Edits to an antibody Fv against parvalbumin alpha

The target, the calcium-binding protein parvalbumin alpha: MSMTDLLSAEDIKKAIGAFTAADSFDHKKFFQMVGLKKKSADDVKKVFHILDKDKSGFIEEDELGSILKGFSSDARDLSAKETKTLMAAGDKDGDGKIGVEEFSTLVAES

The starting antibody Fv: VH: QVQLVQSGAEVKKPGASVKVSCKAFGYKFTAYWIHWVRQAPGQGLEWVGWIDPGNTETRYAQKFQGRVTMTRDTSISTAYMELSRLRSDDTAVYYCARSKPGPGTAMKSWGQGTMVTVSS VL: DIQMTQSPSSVSASVGDRVTIACQASQYVDDRLNWYQQRPGKAPQLLIYAADNLKSGVPSRFSGSGSGTDFTLTINSLQPEDFATYYCQQSYSERYTFGGGTKLEIK

The predicted pose of the binder on its target:
């Protein structure tokens, strides 16, 4: 299953294009633009599993910096500042990683 | 940043034991596994085993079963590997390395290595 | 235990060359195959995890491919800093194993 089986390629392109400026990434706006906020809880979990490339069940901070590449392989990496902001928003127990439930919550609260 | 700092070089005689330490910085010590990997001079890498610092579960490579013990002290974020009944072919650099919990994941962060020399 | 066989054991190449290194598992390991670089006198460093995913910060001239039992590491446009030994390693089993290594020498 690929990301474009779940999300519109046009929506992905628009969402990625909105955040090309340095330190401009806003995850709430991104999830809305890419169409993820309108998806079922199951589809949100499927998106998480596409992003979890080592199938470990969670995403670490250094992997989180490449989150846009999970949606489009030629997208930029997040800056260190953007990555820490996103990690802080998603990492409820402070263990430096985001699991499927934390990701689902992050999308829902957007 | 994630950092693993190992104890200093050791010189031992055959039949002795050695205990190498690996102190972790920059992450929640109990949330990740610690592996031990050794490398004899001029040779390749050899996996020794892992420990889950959260619950002390371990798995050892078959050739080390019965001679290696992996432990940890969560109060100082430190993992240990003890190798007993040393022989000259245990002479190697011993590395610790960190992975996500569970089988299937790579060893992303490595310590600097600890040279253990076993000689008569 | 799952045995990992690397080939070649050593290779000599020039800056700018394309180098490929093969790794074969003795049994099925899915995509649970990782590649490490070790420069002389240094600890190993992860390059590629889960067969074809570059670790953050690894140059794009490195790539991995394969699944099941046969895997390849490719270095495009070889650079002087790529002089090192490369190891494959399976993480499919609870007991990890490494390949024997491939020493890359720059002419």
């Amino acid at each position: 299953m690929s990301m474009t089986d779940l999300l519109s390629a046009e929506d992905i392109k628009k969402a990625i294009g909105a955040f090309t400026a340095a330190d401009s990434f806003d995850h709430k706006k991104f999830f809305q633009m890419v169409g993820l906020k309108k998806k079922s809880a199951d589809d949100v979990k499927k998106v998480f599993h596409i992003l979890d490339k080592d199938k470990s069940g969670f995403i670490e901070e250094d992997e989180l910096g490449s989150i846009l590449k999970g949606f489009s392989s030629d997208a930029r990496d997040l800056s260190a500042k953007e990555t820490k902001t996103l990690m802080a928003a998603g990492d409820k127990d402070g263990d430096g990683k985001i699991g499927v439930e934390e990701f689902s919550t992050l999308v829902a609260e957007s | 940043q994630v950092q693993l700092v190992q104890s200093g070089a050791e010189v031992k005689k055959p039949g002795a034991s050695v205990k190498v330490s690996c102190k972790a910085f920059g992450y929640k010590f109990t949330a990740y596994w610690i592996h031990w990997v050794r490398q004899a001079p001029g040779q390749g890498l050899e996996w020794v085993g892992w420990i889950d610092p959260g619950n002390t579960e371990t798995r050892y490579a078959q050739k080390f079963q019965g001679r290696v013990t992996m432990t940890r002290d969560t109060s100082i974020s430190t993992a240990y590997m003890e190798l007993s009944r040393l022989r000259s072919d245990d002479t190697a650099v011993y590395y610790c390395a960190r992975s996500k919990p569970g089988p299937g994941t790579a060893m992303k962060s490595w310590g600097q290595g600890t040279m253990v020399t076993v000689s008569s | 235990d799952i045995q990992m066989t690397q080939s070649p054991s050593s290779v000599s190449a020039s800056v700018g060359d394309r180098v490929t290194i093969a790794c074969q598992a003795s049994q099925y390991v899915d995509d649970r195959l990782n590649w490490y670089q070790q420069r002389p006198g240094k600890a190993p460093q992860l390059l590629i995890y889960a067969a074809d995913n570059l670790k953050s910060g690894v140059p794009s001239r490195f790539s991995g491919s394969g699944s099941g039992t046969d895997f390849t590491l490719t270095i495009n446009s070889l650079q002087p800093e790529d002089f090192a030994t490369y190891y494959c390693q399976q993480s499919y089993s609870e007991r990890y194993t490494f390949g024997g290594g491939t020493k890359l020498e720059i002419k």

The site is largely acidic. It comprises target loop residues K53 to S56, F58, E60 and D93 to K97, along with helical D62 and E63. Numbering runs sequentially along each chain and follows no antibody scheme. Every structure and effect described here is computed, not measured. Each mutant is built on and compared with the baseline, the best design so far.

1. Heavy-chain G102, in CDR-H3, has no stable contact with the target. Is the binder predicted to attach better after G102->V? Yes, far better. The valine rests against target S56, and light-chain S56 gains a contact with target D62. A side chain here probably fills empty space, and may also stiffen a loop that glycine leaves flexible. This mutant becomes the baseline.

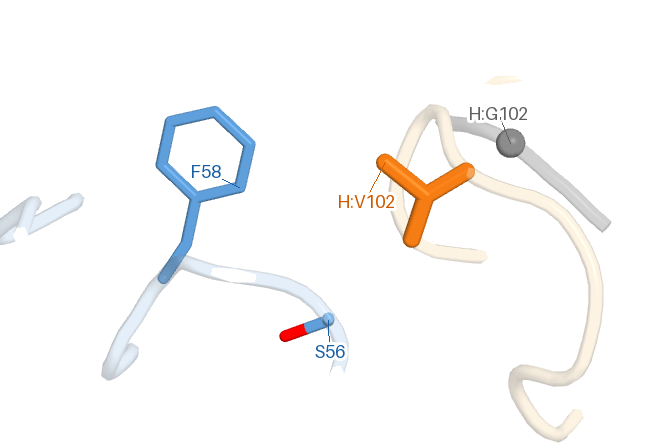
Heavy-chain G102->V beside target S56 and F58, with the old residue in gray, the new one in orange and the target's residues in blue. In every panel, a dashed line is a polar contact in that particular model; a bond that most other predictions lack is treated as absent in the text.

2. Heavy-chain T105, also in CDR-H3, lies against target S56. Does T105->Q weaken or strengthen predicted binding? Neither; it holds about steady. Glutamine keeps that contact and adds a hydrogen bond to the backbone of target D54. Elsewhere, gains at target D95 and K97 may be offset by losses, including the salt bridge from light-chain D30 to target K55. The baseline stays.

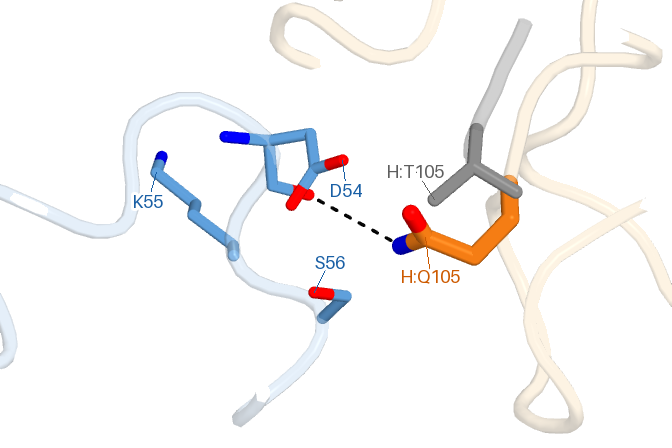
Heavy-chain T105->Q with target D54, K55 and S56.

3. Light-chain D31, in CDR-L1, forms a salt bridge with target K55, while light-chain R95, in CDR-L3, makes no lasting contact. Is modelled binding tighter or looser after D31->K/R95->S? Tighter. Neither new residue engages the target, and light-chain D30 also loses its bridge to target K55. However, heavy-chain Y32 trades its hydrogen bond to target E60 for bonds to the backbone of target D95 and G96, and heavy-chain K28 settles against that D95. The gain may come from this rearrangement, though neither edit can be credited alone. Both are carried forward.

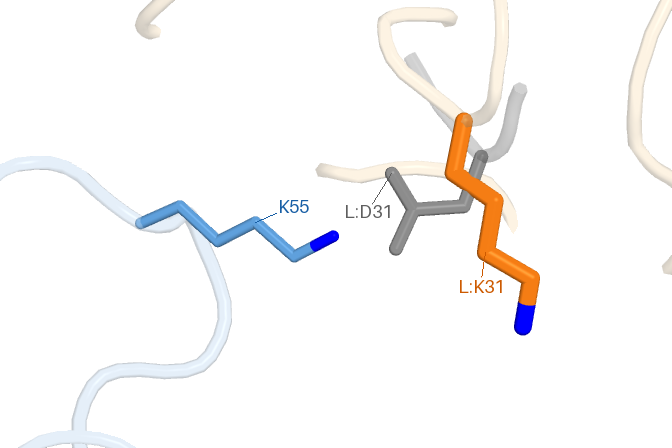
Light-chain D31->K with target K55.

4. Heavy-chain T105 still touches target S56. Should we expect better attachment after T105->V? Yes, the binder is predicted to attach better. Valine lies against both target D54 and S56, while heavy-chain K100 loses its packing against D54 but keeps the salt bridge. Since glutamine brings no gain despite its hydrogen bond, a compact nonpolar fit seems to matter more here. The edit joins the baseline.

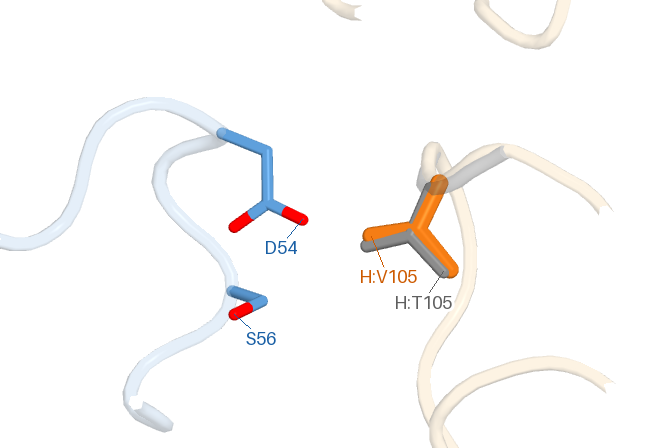
Heavy-chain T105->V with target D54 and S56.

5. Light-chain R32, in CDR-L1, hydrogen-bonds to the backbone of target D54. Does R32->Y weaken or strengthen computed binding? It weakens it greatly. Tyrosine only grazes target D54 and K55, and the bond is gone. The rigid ring probably cannot place a donor where the flexible arginine does. The baseline keeps arginine.

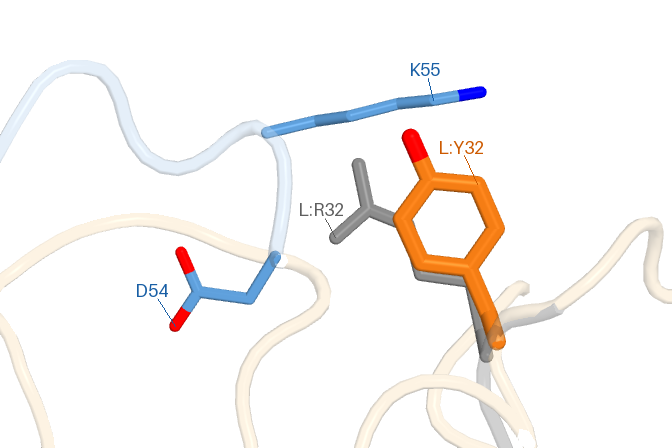
Light-chain R32->Y with target D54 and K55.

6. Light-chain R32->E puts an acid in place of that same donor to target D54. Tighter or looser in the prediction? Looser. Glutamate finds no regular partner and cannot donate to a backbone carbonyl, which again points to the lost hydrogen bond. The contacts do not explain why tyrosine costs more. The edit is dropped.

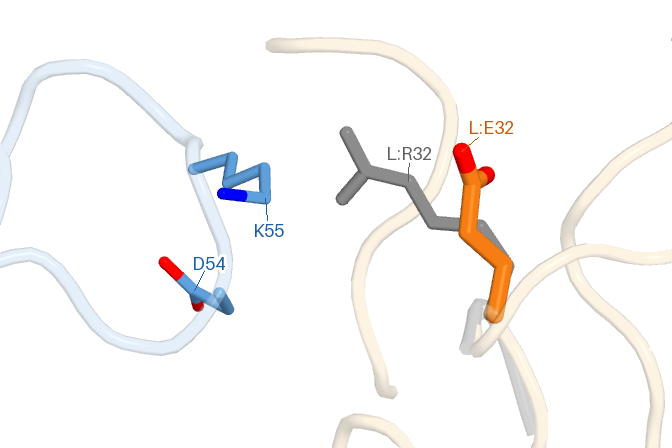
Light-chain R32->E with target D54 and K55.

7. Heavy-chain R98, at the base of CDR-H3, forms a salt bridge with target E60. Does the modelled binder attach better after R98->T? No, it attaches less well. Threonine makes no stable contact, and heavy-chain K108 loses its bridge to target E63. The long, positive arginine likely both pairs with an acid and supports the surrounding charge network. The baseline is unchanged.

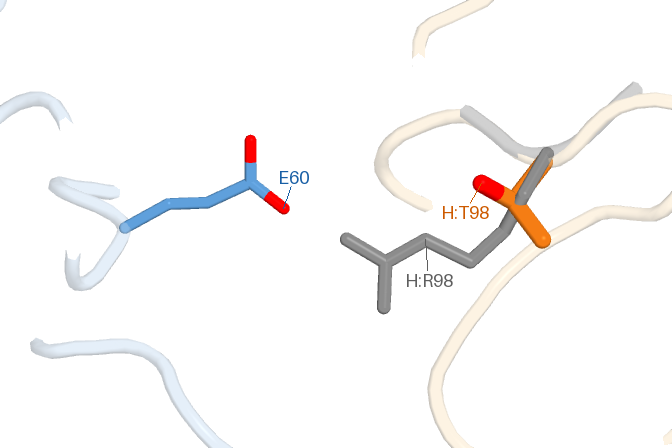
Heavy-chain R98->T with target E60.

8. Heavy-chain K108, in CDR-H3, forms salt bridges with target E60, D62 and E63. Is K108->Y expected to weaken or strengthen binding? To weaken it, by a wide margin. Tyrosine touches the same acids and hydrogen-bonds to E63, but the bridges disappear, as does the contact of heavy-chain Y32 with target E60. Covering this cluster appears to be a poor substitute for balancing its charge. Lysine stays.

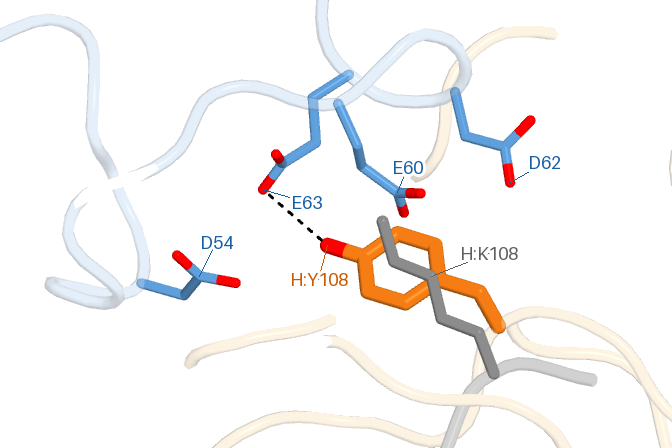
Heavy-chain K108->Y with target D54, E60, D62 and E63.

9. Heavy-chain K100, in CDR-H3, bridges target D54 and E63, hydrogen-bonds to target S56 and the F58 backbone, and lies along target S56, F58 and E60. Light-chain Y49, in the framework, rests on target D54. Is predicted binding tighter or looser after heavy-chain K100->Y/light-chain Y49->R? Far looser. The binder can no longer be placed reliably on the target, so the new contacts are unknown. Losing the lysine's network is a plausible cause, but this mutant cannot separate the edits. Neither is kept.

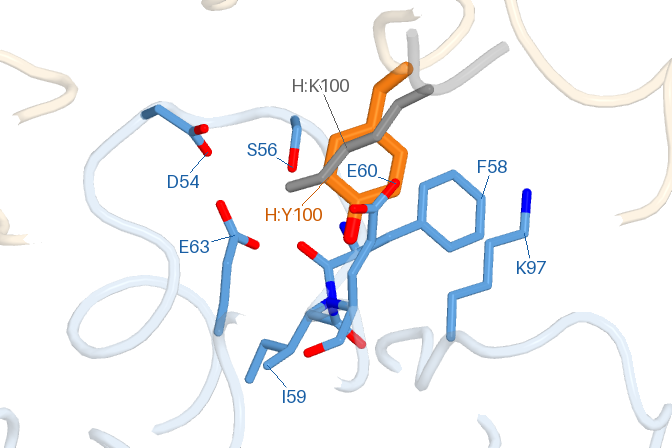
Heavy-chain K100->Y with target residues including D54, S56, F58, E60 and E63.

10. Heavy-chain K100->Y alone replaces the lysine between target D54 and E63 and leaves light-chain Y49 intact. Is attachment predicted to improve on the baseline? No, it is far worse. Again no trustworthy arrangement emerges, so this edit suffices for a large loss. A neutral ring presumably cannot replace an ammonium group held among several target oxygens. The baseline stands.

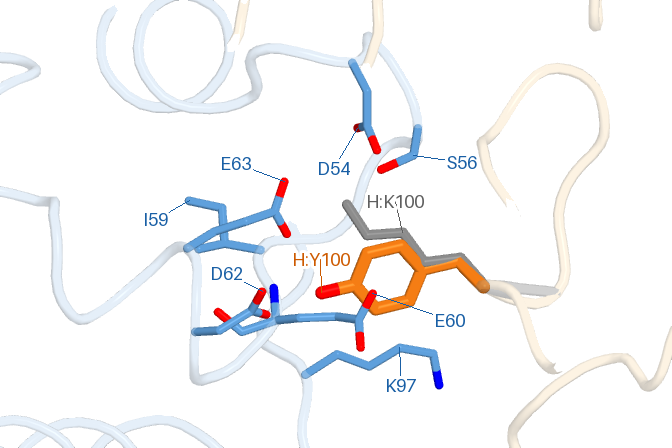
Heavy-chain K100->Y laid onto the baseline's pose, with target residues including D54, S56, E60, D62 and E63.

11. Light-chain Y49 sets its ring against target D54. Does Y49->A weaken or strengthen modelled binding? It weakens it. Alanine has no lasting contact with the target, probably because it is too short, which suggests that a framework residue can supply useful binding surface. Tyrosine is retained.

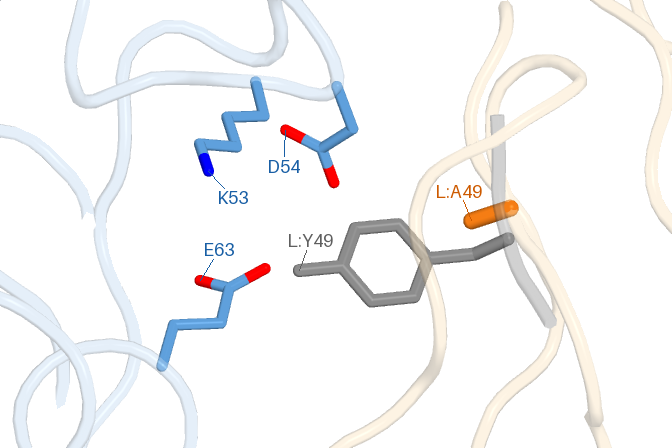
Light-chain Y49->A with target K53, D54 and E63.

12. Light-chain R32 bonds to the backbone of target D54, and light-chain S56, in CDR-L2, touches target D62. Tighter or looser computed binding after R32->L/S56->N? Looser. Leucine makes no stable contact, asparagine only brushes target D62, S66 and D77, and light-chain A50 loses touch with target D54. The missing hydrogen bond would fit the other replacements of this arginine, but the share of each edit is unknown. Both are set aside.

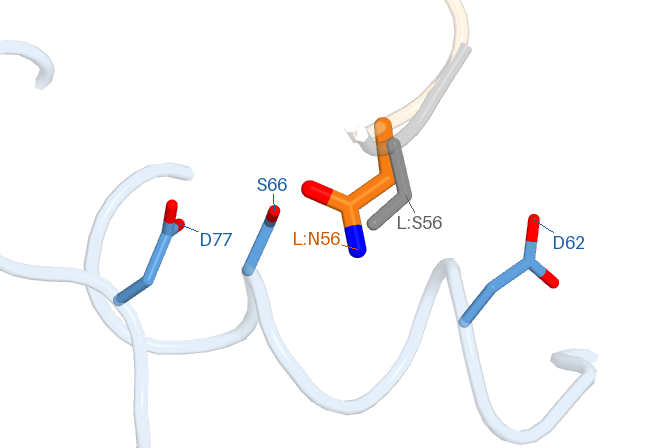
Light-chain S56->N with target D62, S66 and D77.

13. Light-chain Y49->K exchanges the ring on target D54 for a positive charge. Is the binder expected to attach better? No, less well. The lysine forms a salt bridge with target E63, but heavy-chain K108 loses its own bridge to that acid, and the ring's contact is gone. The new charge seems to compete for a partner that is already taken. The baseline remains.

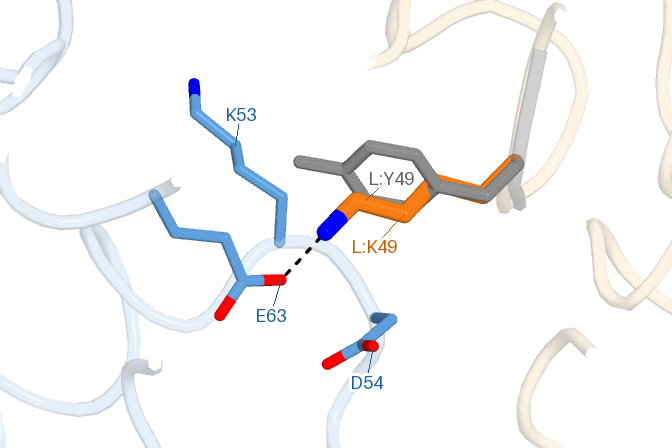
Light-chain Y49->K with target K53, D54 and E63.

14. Heavy-chain K100->S puts a small polar residue where lysine meets target D54, S56, F58, E60 and E63. Does it weaken or strengthen predicted binding? It weakens it sharply, leaving the binder's placement uncertain. Since serine and tyrosine both fare so poorly, the likely cause is lost charge and reach, rather than crowding alone. Lysine is kept.

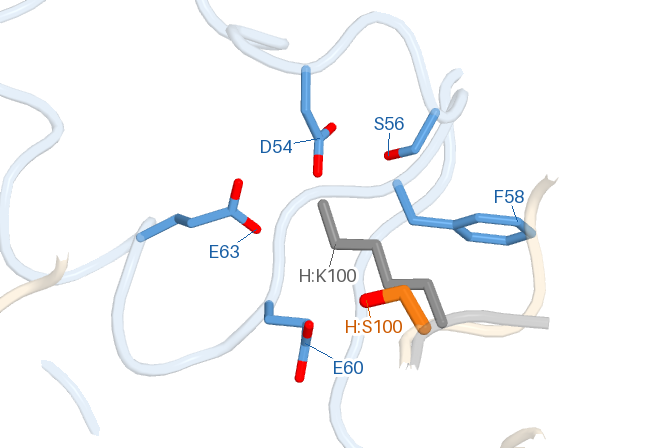
Heavy-chain K100->S laid onto the baseline's pose, with target D54, S56, F58, E60 and E63.

15. Heavy-chain Y32, in CDR-H1, lies against target E60 and K97 and bonds to the backbone of target D95 and G96. Heavy-chain V102 touches target S56 and F58. Is modelled binding tighter or looser after Y32->E/V102->I? Much looser, with no dependable structure from which to read contacts. Glutamate may be repelled by the nearby acids, or isoleucine may crowd its neighbours, but the effects cannot be separated. Neither edit is adopted.

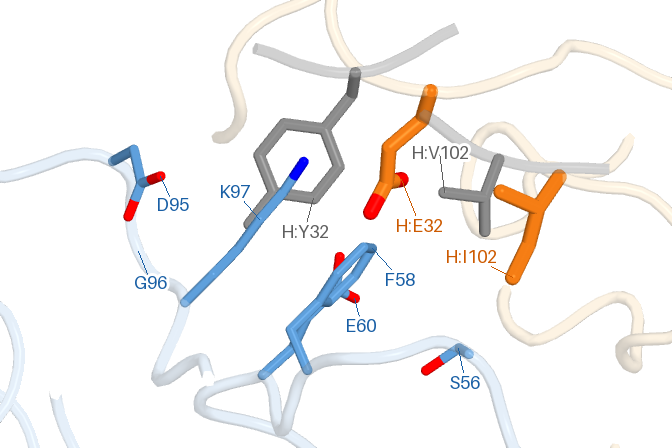
Heavy-chain Y32->E/V102->I with target S56, F58, E60, D95, G96 and K97.

The best design overall is mutant 4, which carries heavy-chain G102->V/T105->V and light-chain D31->K/R95->S and is predicted to bind far better than the start.

Its sequence: VH: QVQLVQSGAEVKKPGASVKVSCKAFGYKFTAYWIHWVRQAPGQGLEWVGWIDPGNTETRYAQKFQGRVTMTRDTSISTAYMELSRLRSDDTAVYYCARSKPVPGVAMKSWGQGTMVTVSS VL: DIQMTQSPSSVSASVGDRVTIACQASQYVDKRLNWYQQRPGKAPQLLIYAADNLKSGVPSRFSGSGSGTDFTLTINSLQPEDFATYYCQQSYSESYTFGGGTKLEIK

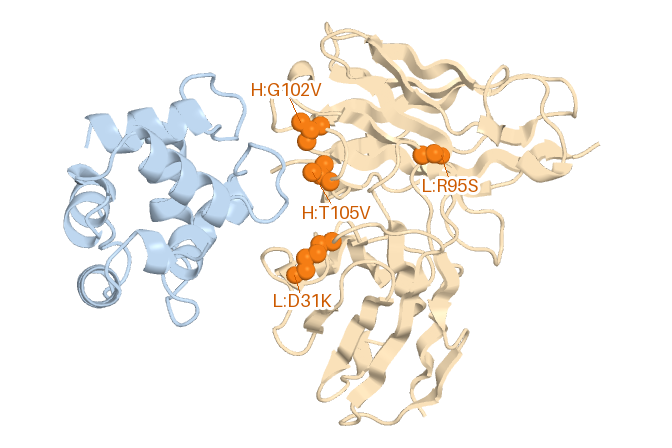
The final complex, with the target in pale blue, the binder in pale orange and the side chains that differ from the start as orange spheres.

Against this target, the predictions favor long, positive CDR-H3 side chains that meet the acids directly. Heavy-chain K100 sits between target D54 and E63, heavy-chain K108 spans target E60, D62 and E63, and heavy-chain R98 adds support at target E60. Beside these charges, compact nonpolar valines are favored at heavy-chain 102 and 105, covering target D54, S56 and F58.

Around that core, the predictions favor arginine at light-chain 32 to bond with the backbone of target D54, and tyrosine at light-chain 49 to lie against the same residue. Heavy-chain Y32, which reaches target D95 to K97, also looks worth keeping, as do light-chain K31 and S95, although the evidence for these comes only from paired edits. The predictions argue against replacing the core charges with neutral residues, small or aromatic, and against adding a charge that competes for an acid already paired.